Q: The target is the POTRA domain of cell division protein FtsQ from Nitrosospira multiformis: LPLKEVHIRSNSGSGELRHVTREQVSDVVHREVGGNFLTIDLEAARHTFEKLAWVRVASVRRIWPNGLDVVVEEH

The starting nanobody, numbered sequentially, is: QVQLQESGGGLVQPGGSLRLSCSASGSDFSRYSMGWYRQALGKQRELVANIDTGGRTNYIDSVKGRFTISRDNAKNMVYLQMNSLKPEDTAVYFCNAVTRLPGNVPVYFHYWGQGTQVTVSS

The predicted pose of the binder on its target:
């Protein structure tokens, strides 16, 4: 099953990301997160998002049948 | 990015009407798919209605024929006209905006308002 979509939100109330850009997040998705929905390594994906300078914590979970939900907390 | 602010909530009797408004500020409102969600006490947030960038609308079955979503791209506004309100419609209503960056795996970004309380009680 190919990964079909990624949904990004901030854990802030509004969903706003003040420092992390949409392009930075999209780049992580396309370079570092991919492959088969069932086999994707969620911990590796979480770690990759946390490498972004302004990301304090990330959480990654599957949304059935073929997506990821990513919540980002900025410093 | 977009910031959203809801208004128009309140207390209304069964059978009554309310009109919710959502004001959007920030860039490029016309590129966002907009929606209304609601969250009743003790329940998960659920979609109520959405309107895409082309103006196509979708509703959950329980509100069809009673609620109407509309958007005004010139004013950066989204509306939810709620008629024939029932006690089951009681919830906090949230405005939502979604935009997508294209690619092999599209990435969707979600933005939310603060919510406005709607209470339907006799």
């Amino acid at each position: 099953l190919p990964l079909k979509e990624v949904h990004i939100r901030s854990n802030s109330g509004s969903g706003e990301l003040r420092h992390v850009t949409r392009e930075q997040v999209s780049d992580v998705v396309h370079r570092e997160v991919g492959g088969n929905f069932l086999t994707i390594d969620l911990e590796a994906a979480r770690h990759t998002f946390e490498k972004l300078a302004w990301v304090r914590v990330a959480s990654v979970r599957r949304i059935w049948p073929n997506g990821l939900d990513v919540v980002v907390e900025e410093h | 990015q977009v910031q959203l602010q809801e208004s128009g909530g309140g207390l209304v009797q069964p059978g009554g009407s309310l009109r919710l408004s959502c004001s959007a500020s920030g860039s490029d409102f016309s590129r966002y798919s907009m929606g209304w969600y609601r969250q009743a006490l003790g329940k998960q947030r659920e979609l109520v209605a959405n309107i895409d960038t082309g103006g196509r609308t979708n509703y959950i079955d329980s509100v069809k024929g009673r609620f109407t979503i509309s958007r005004d791209n010139a004013k950066n506004m989204v509306y939810l006209q709620m008629n024939s309100l029932k006690p089951e419609d009681t919830a906090v209503y949230f405005c939502n905006a979604v935009t997508r960056l294209p690619g092999n795996v599209p990435v969707y970004f979600h933005y939310w308002g603060q919510g406005t309380q709607v209470t339907v009680s006799s």

A: All structures and outcomes here are computed predictions, and real binding may differ.

Q: Is V105T/P106L/H110K expected to enhance or reduce the nanobody's affinity?

A: It is expected to reduce it greatly, leaving the starting design as the incumbent. In CDR3, V105 lay against target L3 and E5, P106 paired backbones with target V6, and H110 hydrogen-bonded to target H7. The variant has no reliable pose, so blame cannot be assigned.

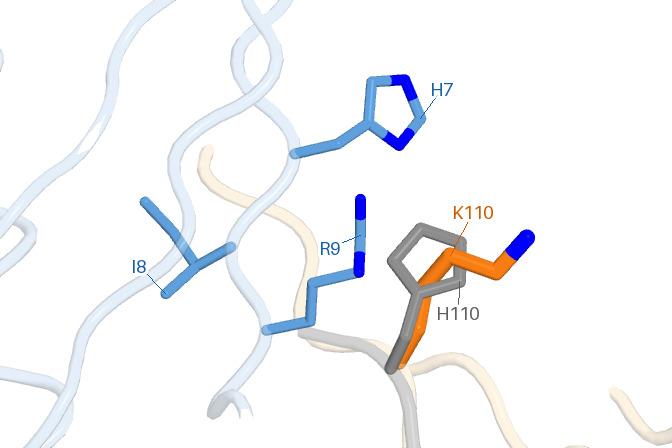
H110K overlaid on the earlier pose near target H7, I8 and R9, with the old side chain gray, the new orange and the target blue. These views use one predicted model apiece and draw its polar contacts as dashes; the text counts only contacts that most of the models share.

Q: Where does T99N/F109P land relative to the incumbent?

A: Below it, as predicted, with no dependable pose. Binder T99 only grazed the target, but F109 nestled against target I8, R22 and V25. Proline removes that aromatic ring, probably the greater loss.

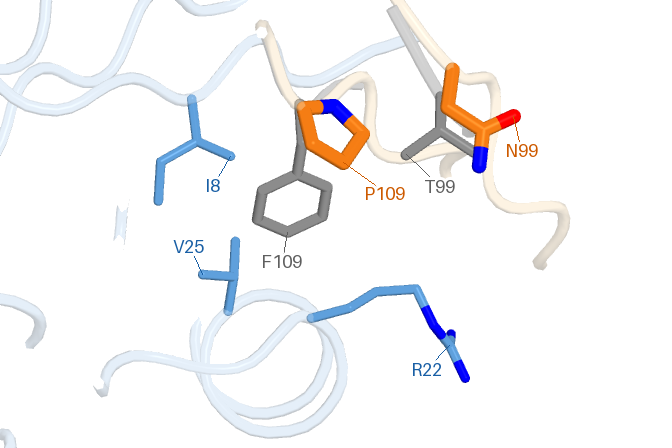
F109P and T99N with target I8, R22 and V25.

Q: Would N58Y/V105I/Y108R outcompete the incumbent?

A: No, it is predicted to lose. Binder N58, in CDR2, had no stable contact, while V105 and Y108 lined the target strand around E5. The new pose is too uncertain to explain the decline.

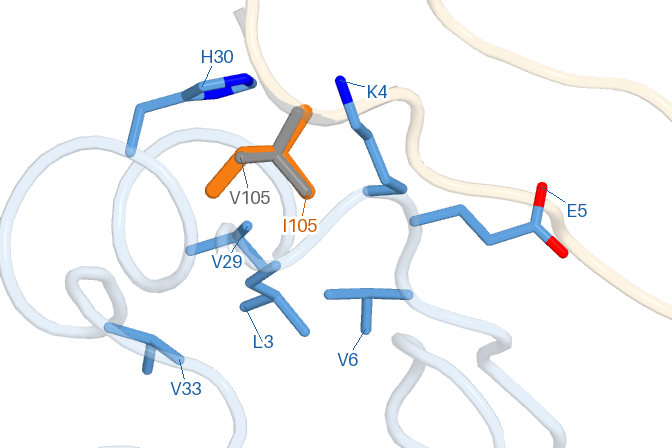
V105I near target L3, E5, V29 and H30.

Q: Is R100T/N104R/V105I expected to raise or lower affinity?

A: It is expected to raise it, and becomes the incumbent. Binder N104 only brushed target H30, whereas arginine rests against it and hydrogen-bonds to its backbone. The larger I105 keeps valine's contacts and adds target V29, while T100 hardly touches the target. Better coverage of this helix may explain the shared gain.

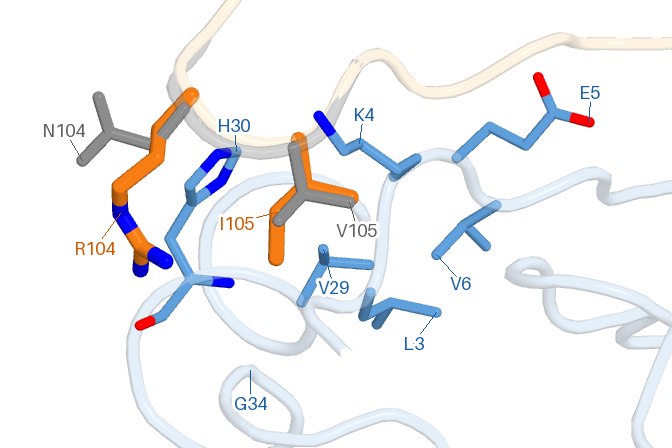
V105I and N104R with target L3, E5, V29 and H30.

Q: Where does P106T/F109Y land?

A: Far below the incumbent in the predictions, without a trustworthy pose. Threonine gives up proline's rigidity where the binder pairs with target V6, and tyrosine adds a hydroxyl near target I8, L17, R22 and V25. This step cannot separate their effects.

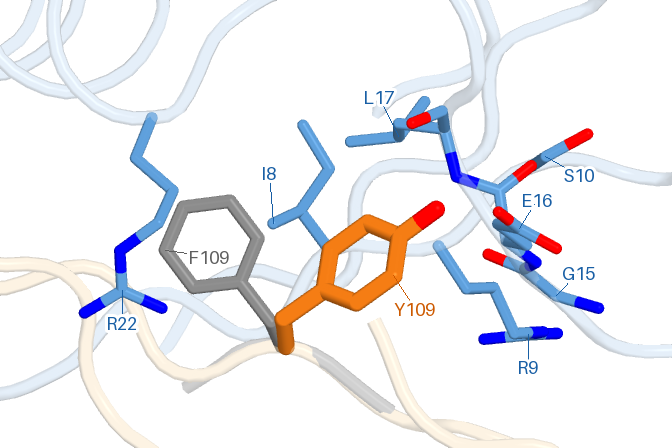
F109Y overlaid on the earlier pose near target I8, L17 and R22.

Q: Would V107I/Y108R outcompete the incumbent?

A: Yes, it is predicted to win, and is carried forward. Binder V107 touched target V6 and V29; isoleucine extends along the helix to V25, S26 and V29. Binder R108 retains tyrosine's backbone pairing with target V6 and I8 and adds a salt bridge to E5. Either could help.

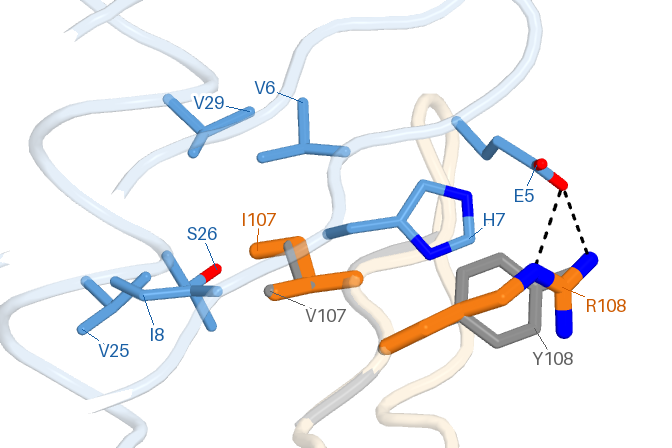
Y108R and V107I with target E5, V25, S26 and V29.

Q: Is I105S/P106W expected to enhance or reduce affinity?

A: It is expected to reduce it. Binder W106 keeps the backbone pairing and leans on target V6 and V29, but little S105 loses isoleucine's hold on target L3, E5, V29 and H30. Binder R108 also loses its salt bridge. The added bulk apparently does not compensate.

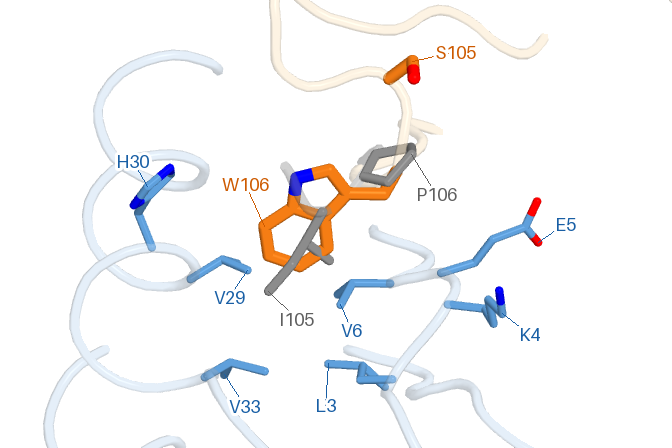
P106W and I105S with target L3, E5, V6 and V29.

Q: Where does L101K/G103Q/I107S/Y111H land?

A: Far below the incumbent by prediction, with no settled pose. Serine removes binder I107's nonpolar contact with target V25 and V29, and lysine puts a positive charge where L101 met target R22. Both could hurt, as could the other mutations.

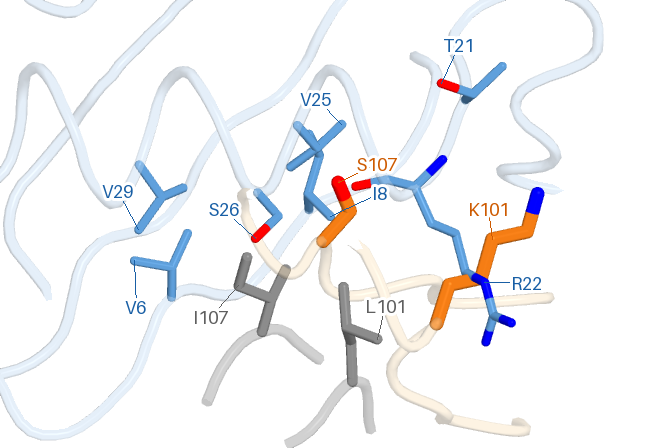
I107S and L101K overlaid on the earlier pose near target R22, V25 and V29.

Q: Would I105Q/I107L/R108Y outcompete the incumbent?

A: No, it is predicted to lose. Binder L107 keeps isoleucine's helix contacts, but polar Q105 leaves target V29 and H30 and hydrogen-bonds to the K4 backbone. Binder Y108 cannot form the salt bridge, and P106 loses its backbone pairing, suggesting a less well seated loop.

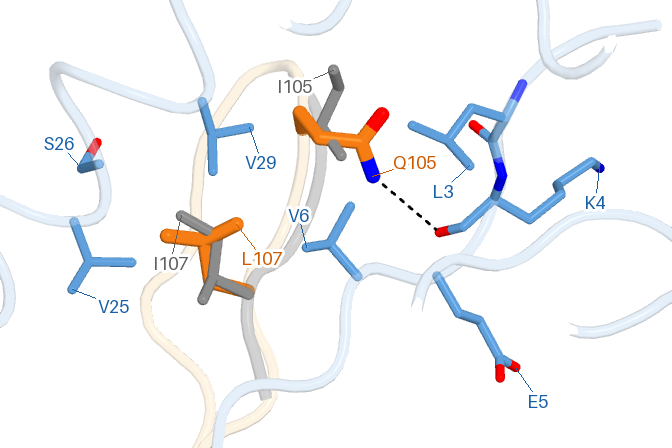
I105Q and I107L with target K4, V6, V25 and V29.

Q: Is T99I/L101V/R108K/F109Y expected to raise or lower affinity?

A: It is expected to raise it, giving a new incumbent. Binder I99 and V101 only skim target R22. Binder K108 still lies against target E5 and H7, without the salt bridge, and Y109 keeps phenylalanine's contacts. Binder Y111 gains a hydrogen bond to target R22, which may help, though no mutation is isolated. Since F109Y is tolerated here, P106T becomes the likelier culprit in their earlier pairing.

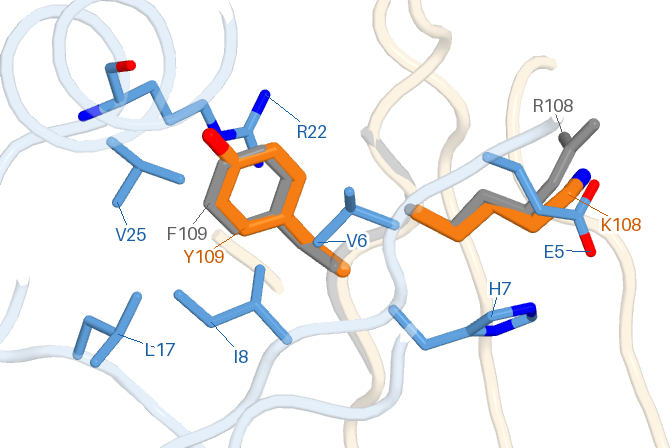
R108K and F109Y with target E5, H7, I8, L17 and R22.

Q: Where does R31E/N58Y/I107V land?

A: Below the incumbent, according to the prediction. Binder positions 31 and 58 stay clear of the interface. Valine, a carbon shorter than isoleucine, keeps target V29 but loses V25 and S26, the likeliest cost.

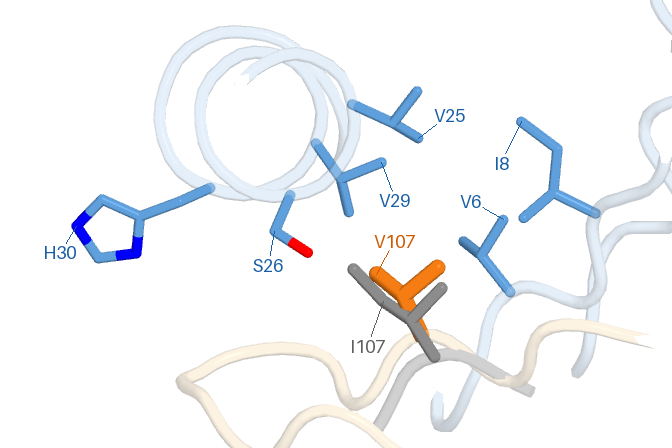
I107V with target V25, S26 and V29.

Q: Would I105S/I107L/Y109H outcompete the incumbent?

A: No, it is predicted to lose heavily. Binder S105 retains only its backbone bond to target H30, L107 shifts from target V25 and S26 toward the strand, and the smaller, more polar H109 loses target L17. The nonpolar surface seems less well covered.

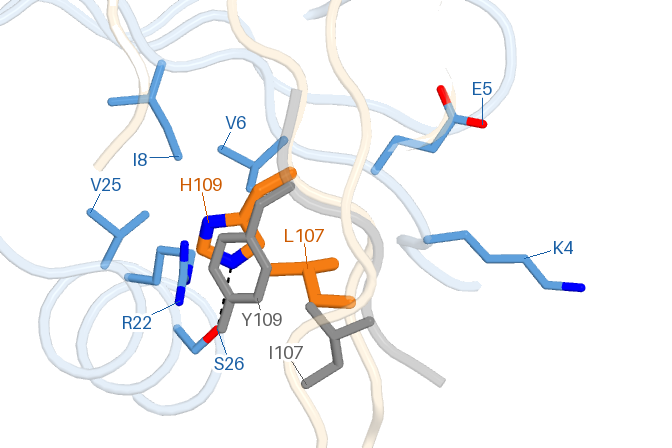
I107L and Y109H near target E5, V6, I8 and V25, with the old binder overlaid on the new pose.

Q: Is N58Y/P106T expected to enhance or reduce affinity?

A: It is expected to reduce it sharply, and no reliable pose emerges. Binder N58 made no stable contact, so suspicion again falls on P106T. Proline may hold the loop in shape for pairing with target V6.

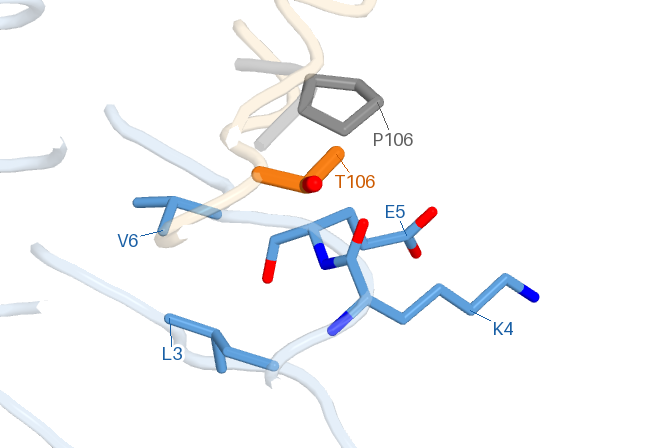
P106T overlaid on the earlier pose near target K4, E5 and V6.

Q: Where does R104N/P106G/K108R/Y109F land?

A: Its predicted place is far below the incumbent. Binder R108 restores the salt bridge to target E5, and flexible G106 pairs with target K4 and V6. However, N104 loses target H30 and F109 loses target L17. The extra bonds apparently cannot offset those losses or the missing proline.

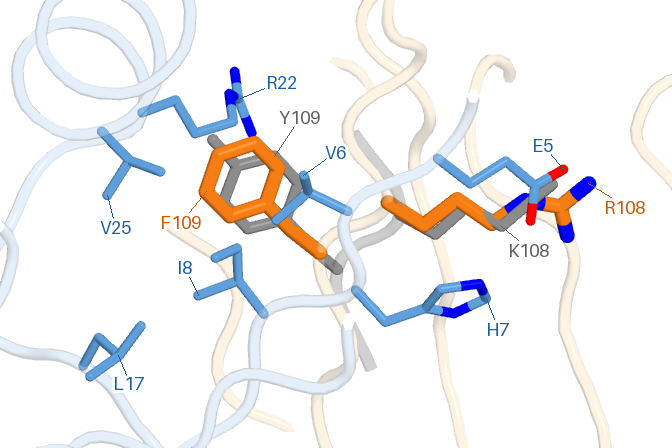
K108R and Y109F with target E5, H7, I8 and L17.

Q: Would G103S/I107V/H110L/Y111D outcompete the incumbent?

A: No, a large loss is predicted, with the pose unresolved. Leucine cannot make binder H110's side-chain hydrogen bond to target H7, and aspartate brings a negative charge where Y111 touched target E16. Together with the shorter V107, these are plausible causes.

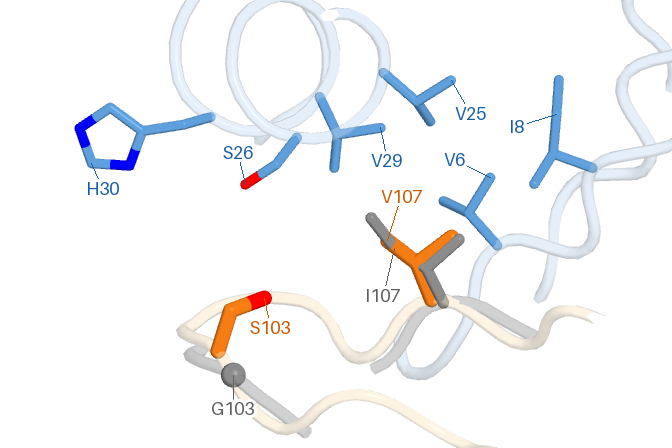
I107V and G103S with target V25, S26, V29 and H30.

Q: Is R31E/I107V expected to raise or lower affinity?

A: It is expected to lower it. Binder E31 stays off the target, while V107 touches target I8 and V29 but again misses V25 and S26. New hydrogen bonds from binder R104 and Y109 do not appear to make up for that.

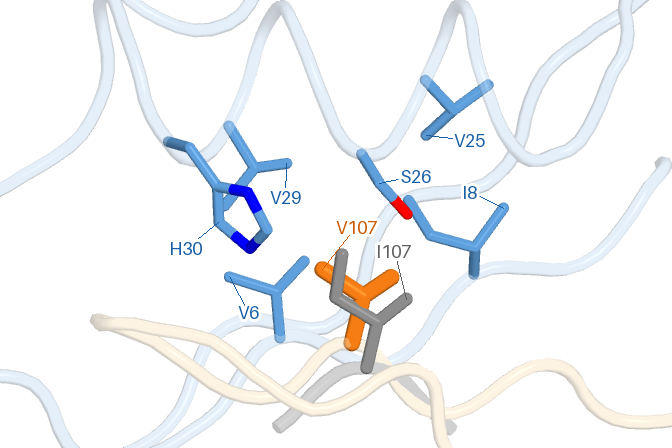
I107V with target I8, V25, S26 and V29.

Q: Where does Y32L/G103Y/Y109F/Y111R land?

A: The prediction puts it far below the incumbent. Binder L32 makes no stable contact, Y103 gains target S26 and H30, and F109 loses target L17. Binder R111 forms a salt bridge with target E16, but trades tyrosine's hydrogen bond to target R22 for a like-charge approach that may repel.

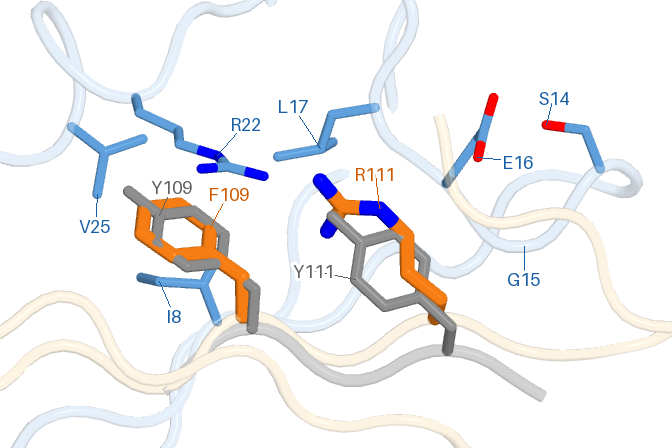
Y109F and Y111R with target E16, L17 and R22.

Q: Would N58Y/I107V outcompete the incumbent?

A: No, it is predicted to lose. Binder Y58 stays out of contact, V107 reaches only target V29, and I105 slips off target H30. Similar declines with different, noncontacting partner mutations point to I107V.

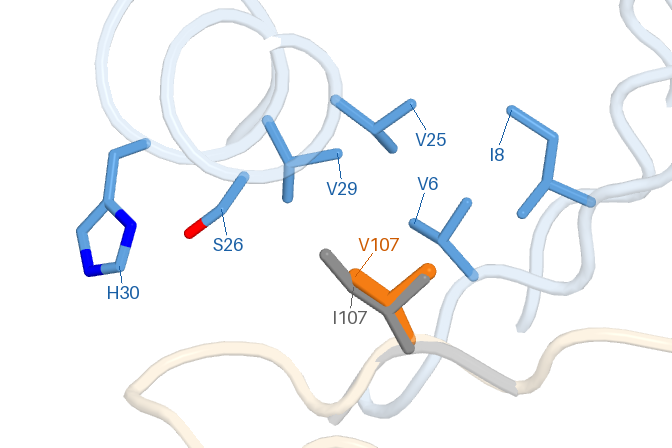
I107V with target V25, S26, V29 and H30.

Q: Which design comes out best?

A: The one carrying T99I/R100T/L101V/N104R/V105I/V107I/Y108K/F109Y. Its modelled interface is confident, and it is predicted to bind far better than the start.

Its sequence is: QVQLQESGGGLVQPGGSLRLSCSASGSDFSRYSMGWYRQALGKQRELVANIDTGGRTNYIDSVKGRFTISRDNAKNMVYLQMNSLKPEDTAVYFCNAVITVPGRIPIKYHYWGQGTQVTVSS

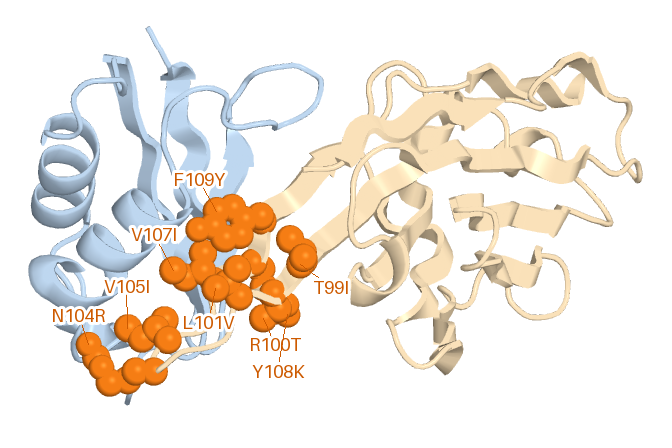
The final complex, with the target pale blue, the binder pale orange and side chains that differ from the start as orange spheres.

Q: What does this target want from a binder?

A: The predictions favor a CDR3 that pairs its backbone with target V6 and I8 through positions 106, 108 and 110 while covering the neighboring helix. Proline is preferred at binder 106, since every variant replacing it fares worse, though always alongside other mutations. Isoleucine suits binder 105, against target L3 and V29, and binder 107, where it spans target V25, S26 and V29. Binder 109 favors a large aromatic ring against target I8, L17, R22 and V25.

Around that core, the favored binder has R104 bonding to target H30, H110 to target H7 and Y111 to target R22. Lysine or arginine fits binder 108 beside target E5, with the salt bridge seemingly optional. Framework Q1 and W112 add hydrogen bonds to the backbone of target L17 and S14.

The predictions argue against small or polar side chains at binder 105 and 107, losing the proline, and positive charge at binder 101 or 111 near target R22. Added contacts do not seem to pay when they come at the expense of the core.